Q: The target is a Peptidase S24/S26A/S26B/S26C domain-containing protein from Vibrio, and the binder is a 69-residue minibinder.

Target sequence: MDKYEIRRRNLERIKTTFCNNSQAELAQRIGRRPSYISRMLSDPSKTGHRRIADDMVDVITHAFNLPNTWLDTINHHSNLQTGCTIAKINMEASFKQNGEAEMINSEYLGELYIPASFGVVDVIKVNGEGLFPRIKHGESIVLSRTAEPTPGDDVAIWLKETNELMIKTLTADRGGHYQVFDVNNASRPETIQKDDIRSIQVIAAIFSETFAVV

Starting design: RSLFEKFLKAVKEEFSNADEIKLNKYDKVKLKDGKEKLVFAFLVEIRGFRYFVVASYLDGKLKTWTFPL

Backbone model:
């Protein structure tokens, strides 16, 4: 199935789920004429059909507070996960008392039900008590691939050279570096140069182990 | 069936102020010790505000995680 047909079907789901199956309400929410909506929803073989291009994806996802990738995601259920996405727990990390992380190879860790508004995420299951009391053994941290880190966020930082994972609270963004502290110990401020960082991801949620579907 | 009915009772008590509770999805998970856990995602509406809820029901205990939509 091509990406434009996926987008068309997902726009129909937005109408059904968030607009009471009303094209007029959908048009109002998007800020477009009803005829424009009708063309986007129409059969692709029909004259006047309009594909949902990348700029319209941005318009639609902002209008409904959905992840920018939502329209490109294959949704299998017609009675729709109203605001729900399934996220695989795709990593496990062991944290020592000093906060050092070691990634654990695991074959299957389960899934979480998350708000669709979180967008594309990575999920790390935490092993050990190194992040206690902020994050407990067996809990899962949900990392946004799309959210921009701002002061006050808890973040996962992956270092370039060591491939080390760190879990920090961001206190300042100074253009060339971040000021942070440990999520479980604010008395240890430190500075991390952005040039040393491979990636930084905002922690959108911390889930108790009991919510995992294994 | 009995487990699901116990879950529904617990949810109705926890969200007694809700105008609507719409069950979206659930799974039953068999744990290593043979116990069964229900995990649910559902929508709660309270005075026009919508909330995404994940619930776990295990050993007669309901735990919830709630996110405003």
């Amino acid at each position: 199935m091509d990406k434009y047909e996926i987008r068309r079907r997902n726009l129909e789901r937005i109408k059904t789920t968030f607009c009471n199956n009303s094209q007029a309400e959908l048009a109002q929410r998007i800020g477009r004429r009803p005829s424009y909506i009708s063309r986007m929803l129409s059969d692709p073989s029909k004259t006047g059909h309009r594909r949902i291009a990348d700029d319209m994806v941005d318009v639609i996802t902002h209008a409904f507070n959905l992840p920018n990738t939502w329209l490109d995601t294959i949704n299998h259920h017609s009675n729709l996960q109203t605001g729900c996405t399934i996220a695989k727990i795709n990593m496990e990390a062991s944290f020592k008392q000093n906060g050092e992380a070691e990634m654990i190879n695991s074959e299957y860790l389960g899934e979480l039900y998350i708000p669709a508004s979180f967008g594309v995420v990575d999920v790390i299951k935490v092993n050990g008590e190194g992040l206690f009391p902020r994050i407990k053994h067996g809990e899962s941290i949900v990392l946004s691939r799309t959210a921009e880190p701002t002061p006050g966020d808890d973040v996962a930082i992956w270092l370039k050279e060591t491939n080390e994972l760190m879990i920090k609270t961001l206190t300042a963004d100074r253009g060339g570096h971040y000021q942070v502290f440990d999520v479980n110990n604010a008395s240890r401020p430190e500075t991390i140069q952005k040039d040393d960082i491979r990636s930084i991801q905002v922690i959108a949620a911390i889930f108790s182990e009991t919510f995992a579907v294994v | 069936r009995s487990l699901f009915e116990k879950f529904l009772k617990a949810v109705k008590e926890e969200f007694s102020n809700a105008d609507e509770i719409k069950l979206n999805k659930y799974d039953k998970v068999k744990l290593k010790d043979g116990k069964e856990k229900l995990v649910f995602a559902f929508l709660v509406e309270i005075r026009g505000f919508r909330y995404f809820v994940v619930a776990s029901y295990l050993d007669g205990k309901l735990k919830t995680w709630t996110f405003p939509l």

How does this design sit on the target?

A: Its four strands lie against target strand residues C84, Y113 and F207 and the helical T210 and F211. Binder K25, D27, V39, A41, F52 and V54 surround target Y113, while binder W65 and F67 cover target P115 and F118. Binder K37 and S56 hydrogen-bond near the target's C-terminus. All structures and changes in binding here are computed, not measured.

Q: What does K25Y/A41L do?

A: This mutant scores far below the start. Binder K25, on the first strand, and A41, on the second, both rest against target Y113, and with both replaced the binder has no reliable placement. The added bulk may crowd that ring, though the two changes cannot be judged separately. The start remains the working design.

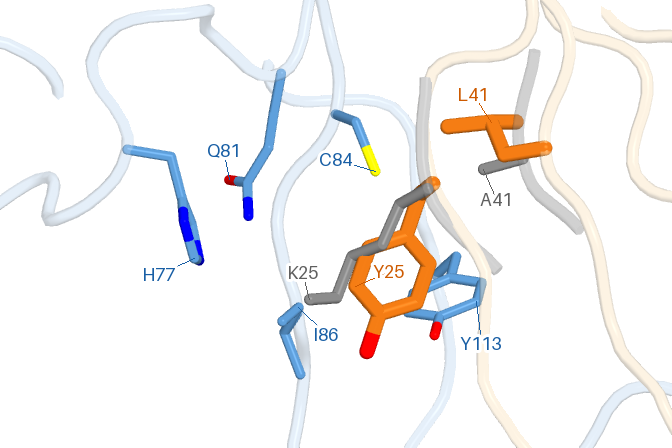
K25Y/A41L overlaid on the earlier pose, with old side chains gray, new ones orange and target residues, including C84, I86 and Y113, blue. Only one of the repeated predictions is pictured each time, with dashes for its possible hydrogen bonds; the description keeps to bonds found in a majority of the models.

Q: How about K37I?

A: It comes out far behind in the prediction. From the second strand, binder K37 lies against target T210 and hydrogen-bonds to the backbone of T210 and A212. Isoleucine is shorter and has no side-chain donor, so losing those bonds probably explains why the mutant finds no convincing pose.

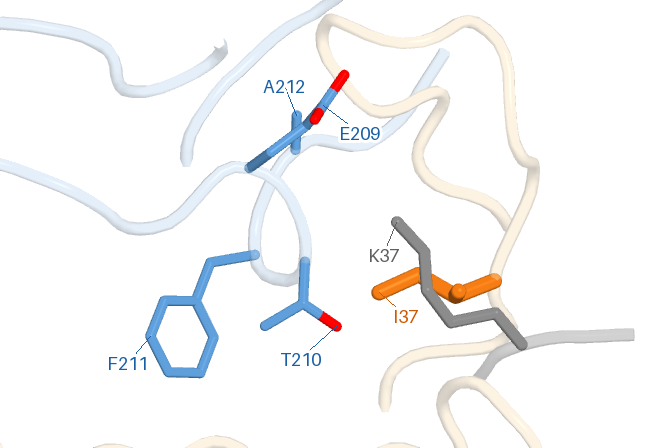
K37I beside target T210, F211 and A212.

Q: And D27F/K63F?

A: The pair scores far below the working design. Binder D27, on the first strand, hydrogen-bonds to target Y113 and touches V213, while binder K63, on the fourth, lies against target T210 and F211. Phenylalanine cannot keep that hydrogen bond, and a rigid ring may fit poorly where lysine can bend. The new contacts are uncertain, and either change could be responsible.

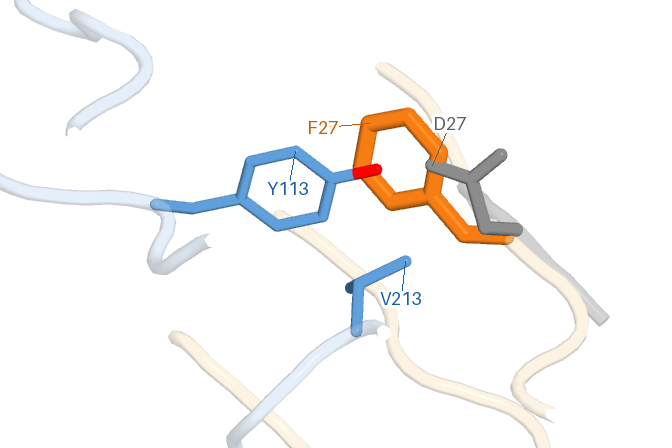
D27F with target Y113 and V213.

Q: What happens with L43K?

A: The mutant falls far behind in the prediction, with no dependable pose. Binder L43, on the second strand, only grazes target T82, so its contacts do not explain a loss this large. Leucine may help support the binder's own sheet, or a charge may be poorly tolerated there.

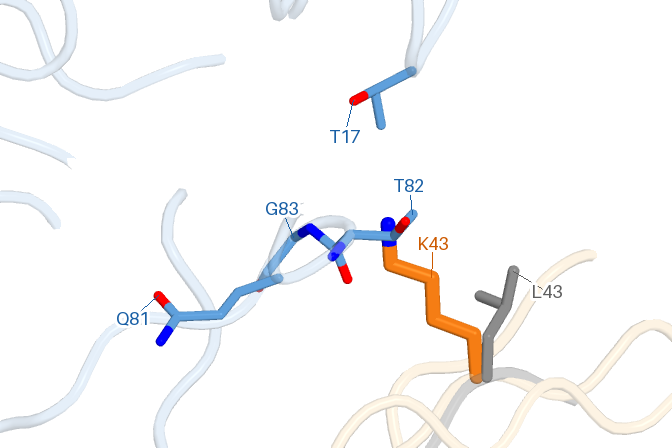
L43K near target Q81, T82 and G83.

Q: How does F52I fare?

A: It scores below the working design. Binder F52, on the third strand, spreads its ring across target G83, C84, Y113, I114 and P115. Isoleucine is also hydrophobic, but its short, branched shape probably cannot cover the same surface. Where it would sit is unresolved.

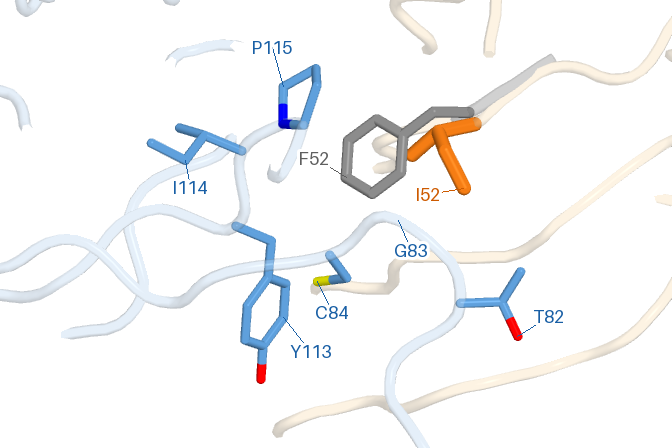
F52I among target C84, Y113, I114 and P115.

Q: What about A41I?

A: That comes out far behind in the prediction. The methyl group of binder A41 meets target Y113, and isoleucine leaves the binder without a clear placement. This single change suggests that there is little room beside the tyrosine, which would also fit the mutant containing A41L.

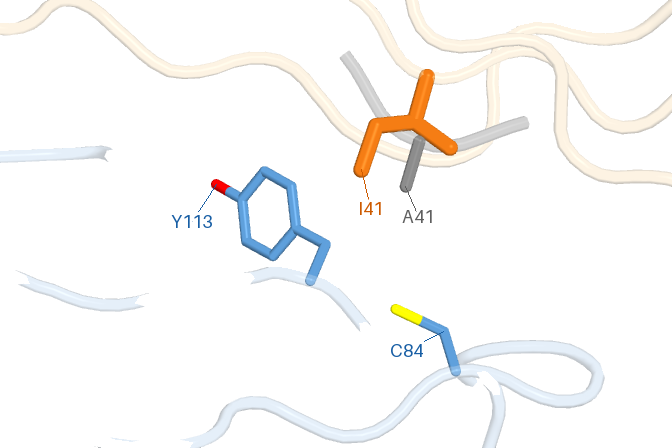
A41I next to target C84 and Y113.

Q: Where does V29F land?

A: It scores below the working design. Binder V29, on the first strand, makes a small hydrophobic contact with V213 in the target's tail. An aromatic ring may be too large for that spot, although the mutant's pose is too uncertain to show a particular clash.

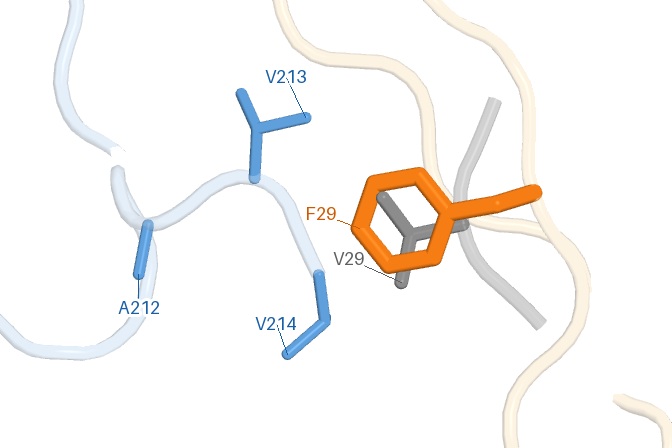
V29F alongside target A212, V213 and V214.

Q: What comes of F52E/W65A?

A: This mutant comes out far behind in the prediction and cannot be placed reliably. Binder F52 covers the patch around target Y113 and P115, and binder W65, on the fourth strand, touches target P115, F118, F207 and F211. Glutamate brings charge to a largely nonpolar surface, while alanine removes most of a side chain. Both could be costly, but their shares are unknown.

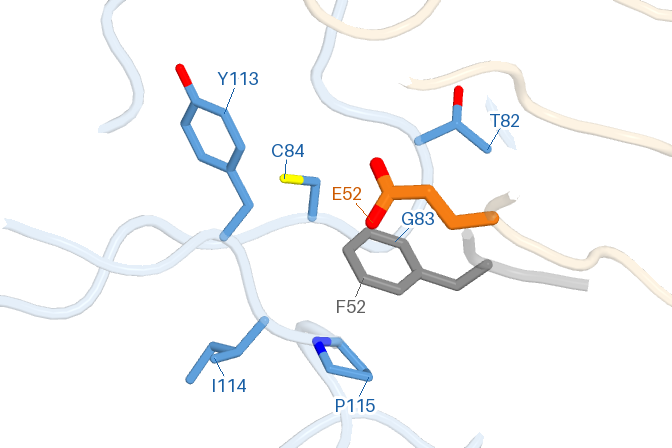
F52E with target C84, Y113 and P115.

Q: And F52Y?

A: It scores far below the working design, with no settled pose. Tyrosine adds only a hydroxyl to the ring that lies against target G83, C84 and Y113 through P115. The site may lack either room for that group or a hydrogen-bond partner to make up for burying it.

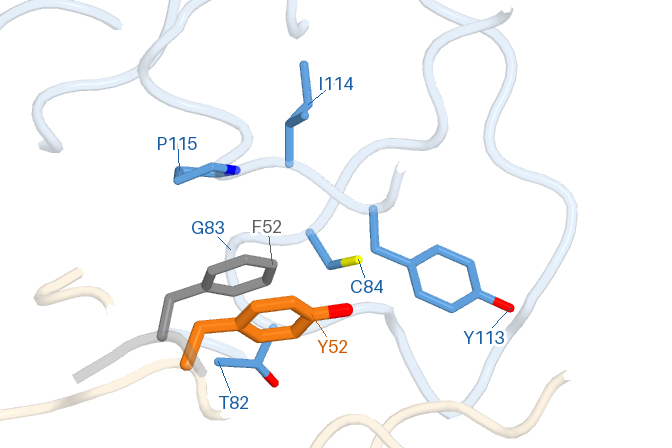
F52Y near target G83, C84 and I114.

Q: What does F52M give?

A: The mutant ends up far behind in the prediction, its contacts unresolved. Methionine offers a flexible nonpolar chain in place of the flat ring against target Y113 and P115. Taken with the other replacements, this suggests that the patch favors phenylalanine's particular shape as well as its hydrophobicity.

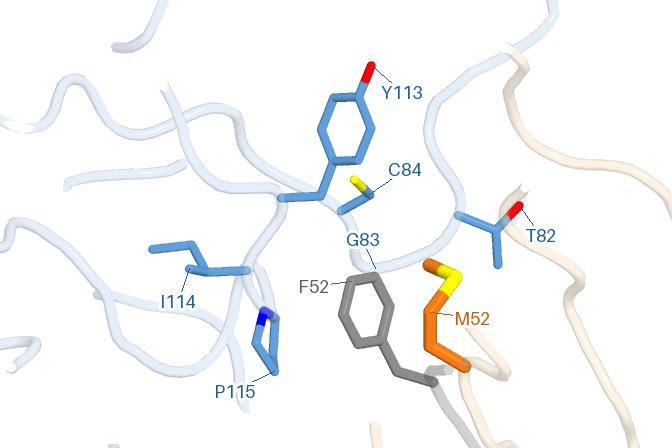
F52M beside target Y113, I114 and P115.

Q: How about K25L/A41S?

A: Together they score far below the working design, and no trustworthy pose emerges. Both original side chains touch target Y113. Leucine gives up lysine's reach and charge, while serine puts a polar group at a methyl contact. Either might disturb the packing around the tyrosine.

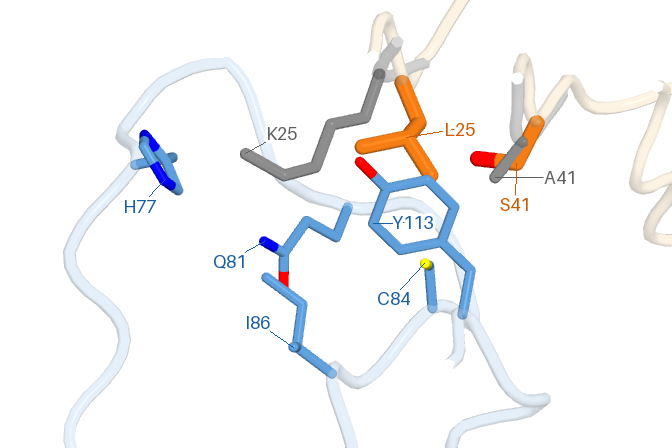
K25L/A41S with target C84, I86 and Y113.

Q: What is the effect of S56M?

A: It comes out behind in the prediction. Binder S56, on the third strand, hydrogen-bonds to both the backbone and the side chain of target T210 and touches F211. The mutant's placement is uncertain, but methionine lacks the hydroxyl and probably needs more space. The working design is still the start.

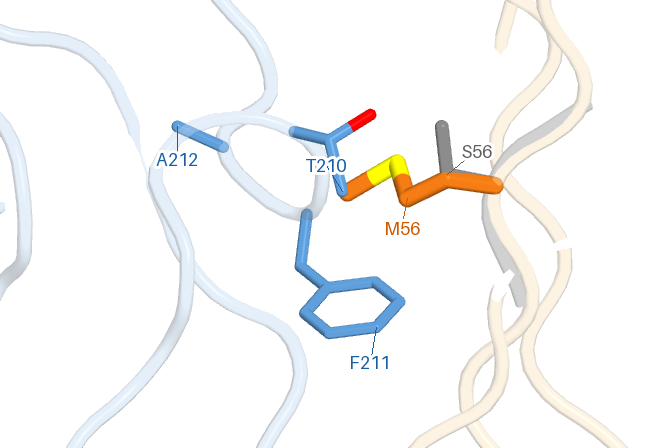
S56M near target T210, F211 and A212.

Q: And W65M?

A: This one scores above the start and becomes the working design. Binder M65 keeps tryptophan's contacts with target F207 and F211 but gives up P115 and F118. Elsewhere, binder N24 gains a contact with target N79 and a hydrogen bond to target T82, and binder L43 settles against that same threonine. A slimmer, flexible hydrophobic side chain may let the sheet seat better while still serving the two aromatic rings.

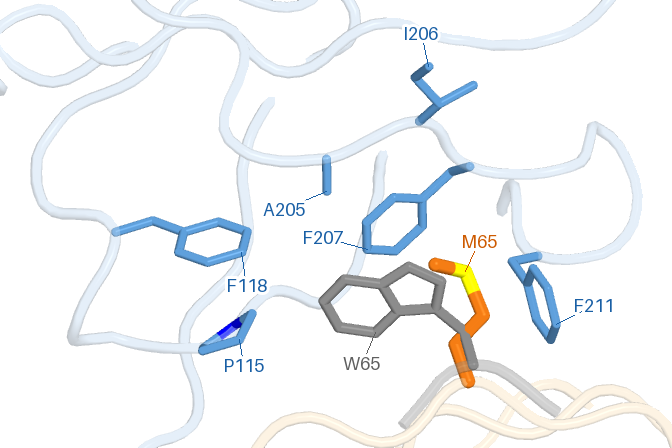
W65M among target P115, F118, F207 and F211.

Q: What does K25D/F67D do?

A: The pair comes out far behind the W65M design in the prediction and is dropped. Binder K25 lies against target Y113, and binder F67, on the fourth strand, covers target P115, F118, A205 and F207. Short, charged aspartates seem poorly suited to either packing role, but the mutant has no reliable pose and neither change is isolated.

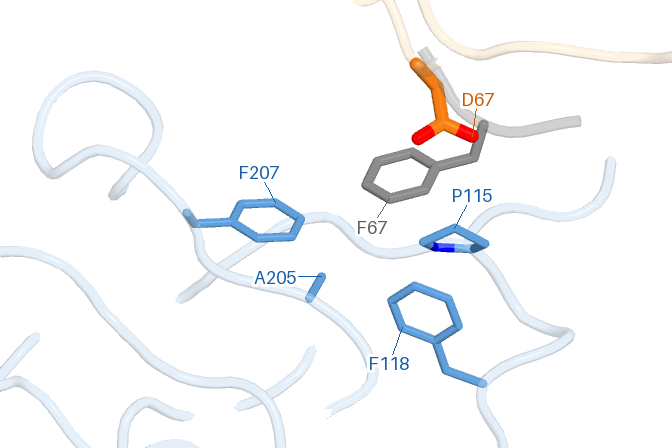
F67D with target P115, F118, A205 and F207.

Q: How does D27S fare?

A: It comes out ahead in the prediction and joins W65M in the working design. Like aspartate, binder S27 hydrogen-bonds to target Y113 and touches V213, though it no longer packs against the tyrosine. The binder shifts, bringing its K25 to target I86 and its F52 to target G83, while its N24 and L43 lose their recently gained contacts. The hydrogen bond apparently needs no charge, and a smaller partner may allow a better fit.

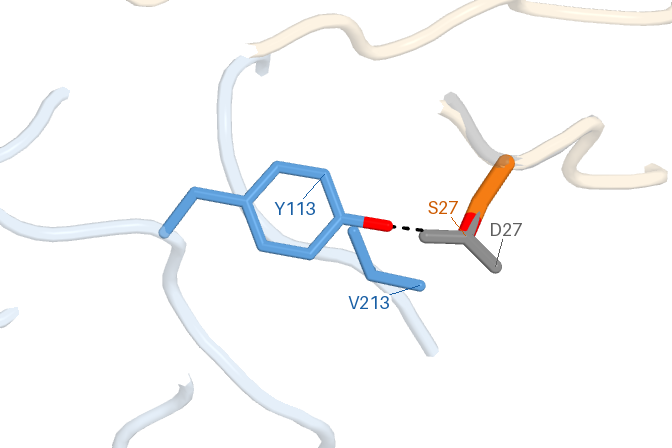
D27S beside target Y113 and V213, with the old binder overlaid on the new pose.

Q: What about N24L/R50Y?

A: The mutant scores above the working design, and both changes are kept. Beforehand, binder N24 on the first strand only brushes target C84, and binder R50 on the third hardly reaches target T82. Now the leucine rests on C84, and the tyrosine meets target H77 and L80. The pose moves again, with binder L43 and L69 contacting target T82 and binder F52 leaving target G83. More nonpolar packing along this edge plausibly helps, but neither change can take the credit alone.

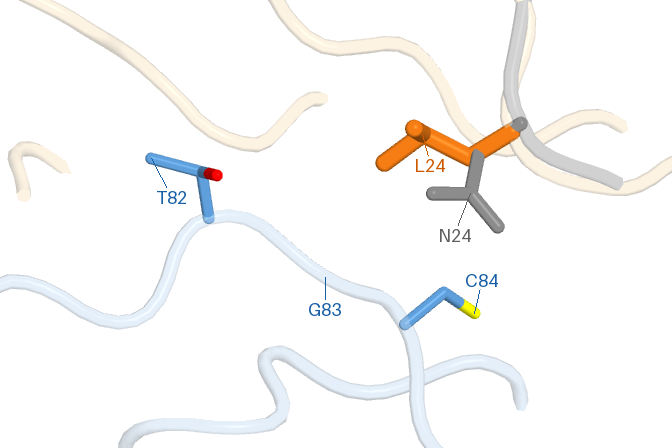
N24L near target T82, G83 and C84, with the old binder overlaid on the new pose.

Q: And F40G?

A: It comes out ahead in the prediction and is carried forward. Binder position 40, on the second strand, scarcely touches target Y113 with either residue, so its own contacts do not explain the gain. Neighboring A41 does pick up target C84, perhaps because removing the ring lets the strand adjust.

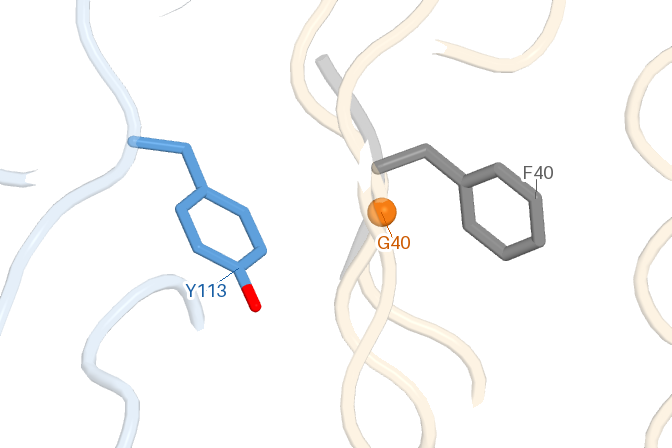
F40G with target Y113.

Q: Which design is best overall?

A: The one carrying N24L/D27S/F40G/R50Y/W65M, which scores far above the start and has a confidently predicted interface.

Its sequence: RSLFEKFLKAVKEEFSNADEIKLLKYSKVKLKDGKEKLVGAFLVEIRGFYYFVVASYLDGKLKTMTFPL

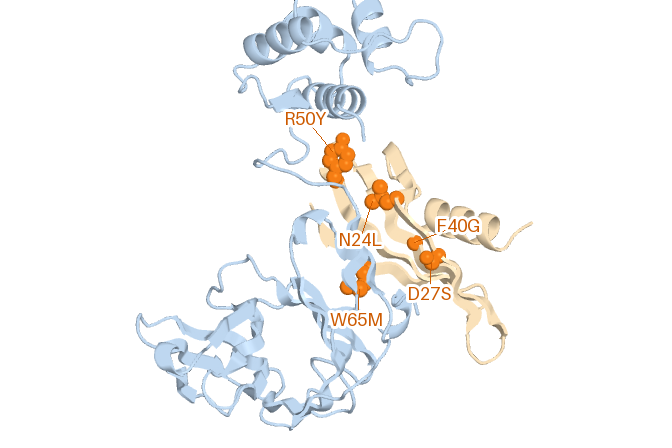
The whole final complex, with the target pale blue, the binder pale orange and side chains that differ from the start as orange spheres.

Q: What does this target want from a binder?

A: The predictions favor a close fit around target Y113, with phenylalanine at binder position 52, a small alanine at 41, valine at 39 and a compact hydrogen-bonding serine at 27. Binder K25 packs there too, though it is never changed alone. Target F207 and F211 are met by hydrophobic binder residues V54, M65 and F67, with methionine preferred to tryptophan at 65. Near target T210, the preference is for the hydrogen bonds of binder K37 and S56, with K63 packing alongside. At the other edge, the predictions favor binder L43 and the L24 and Y50 pair, and glycine at 40 seems to help indirectly.

On the binder, they argue against extra bulk at 29 or 41, lysine at 43, nonpolar replacements at 37 or 56, and even seemingly conservative substitutes for F52.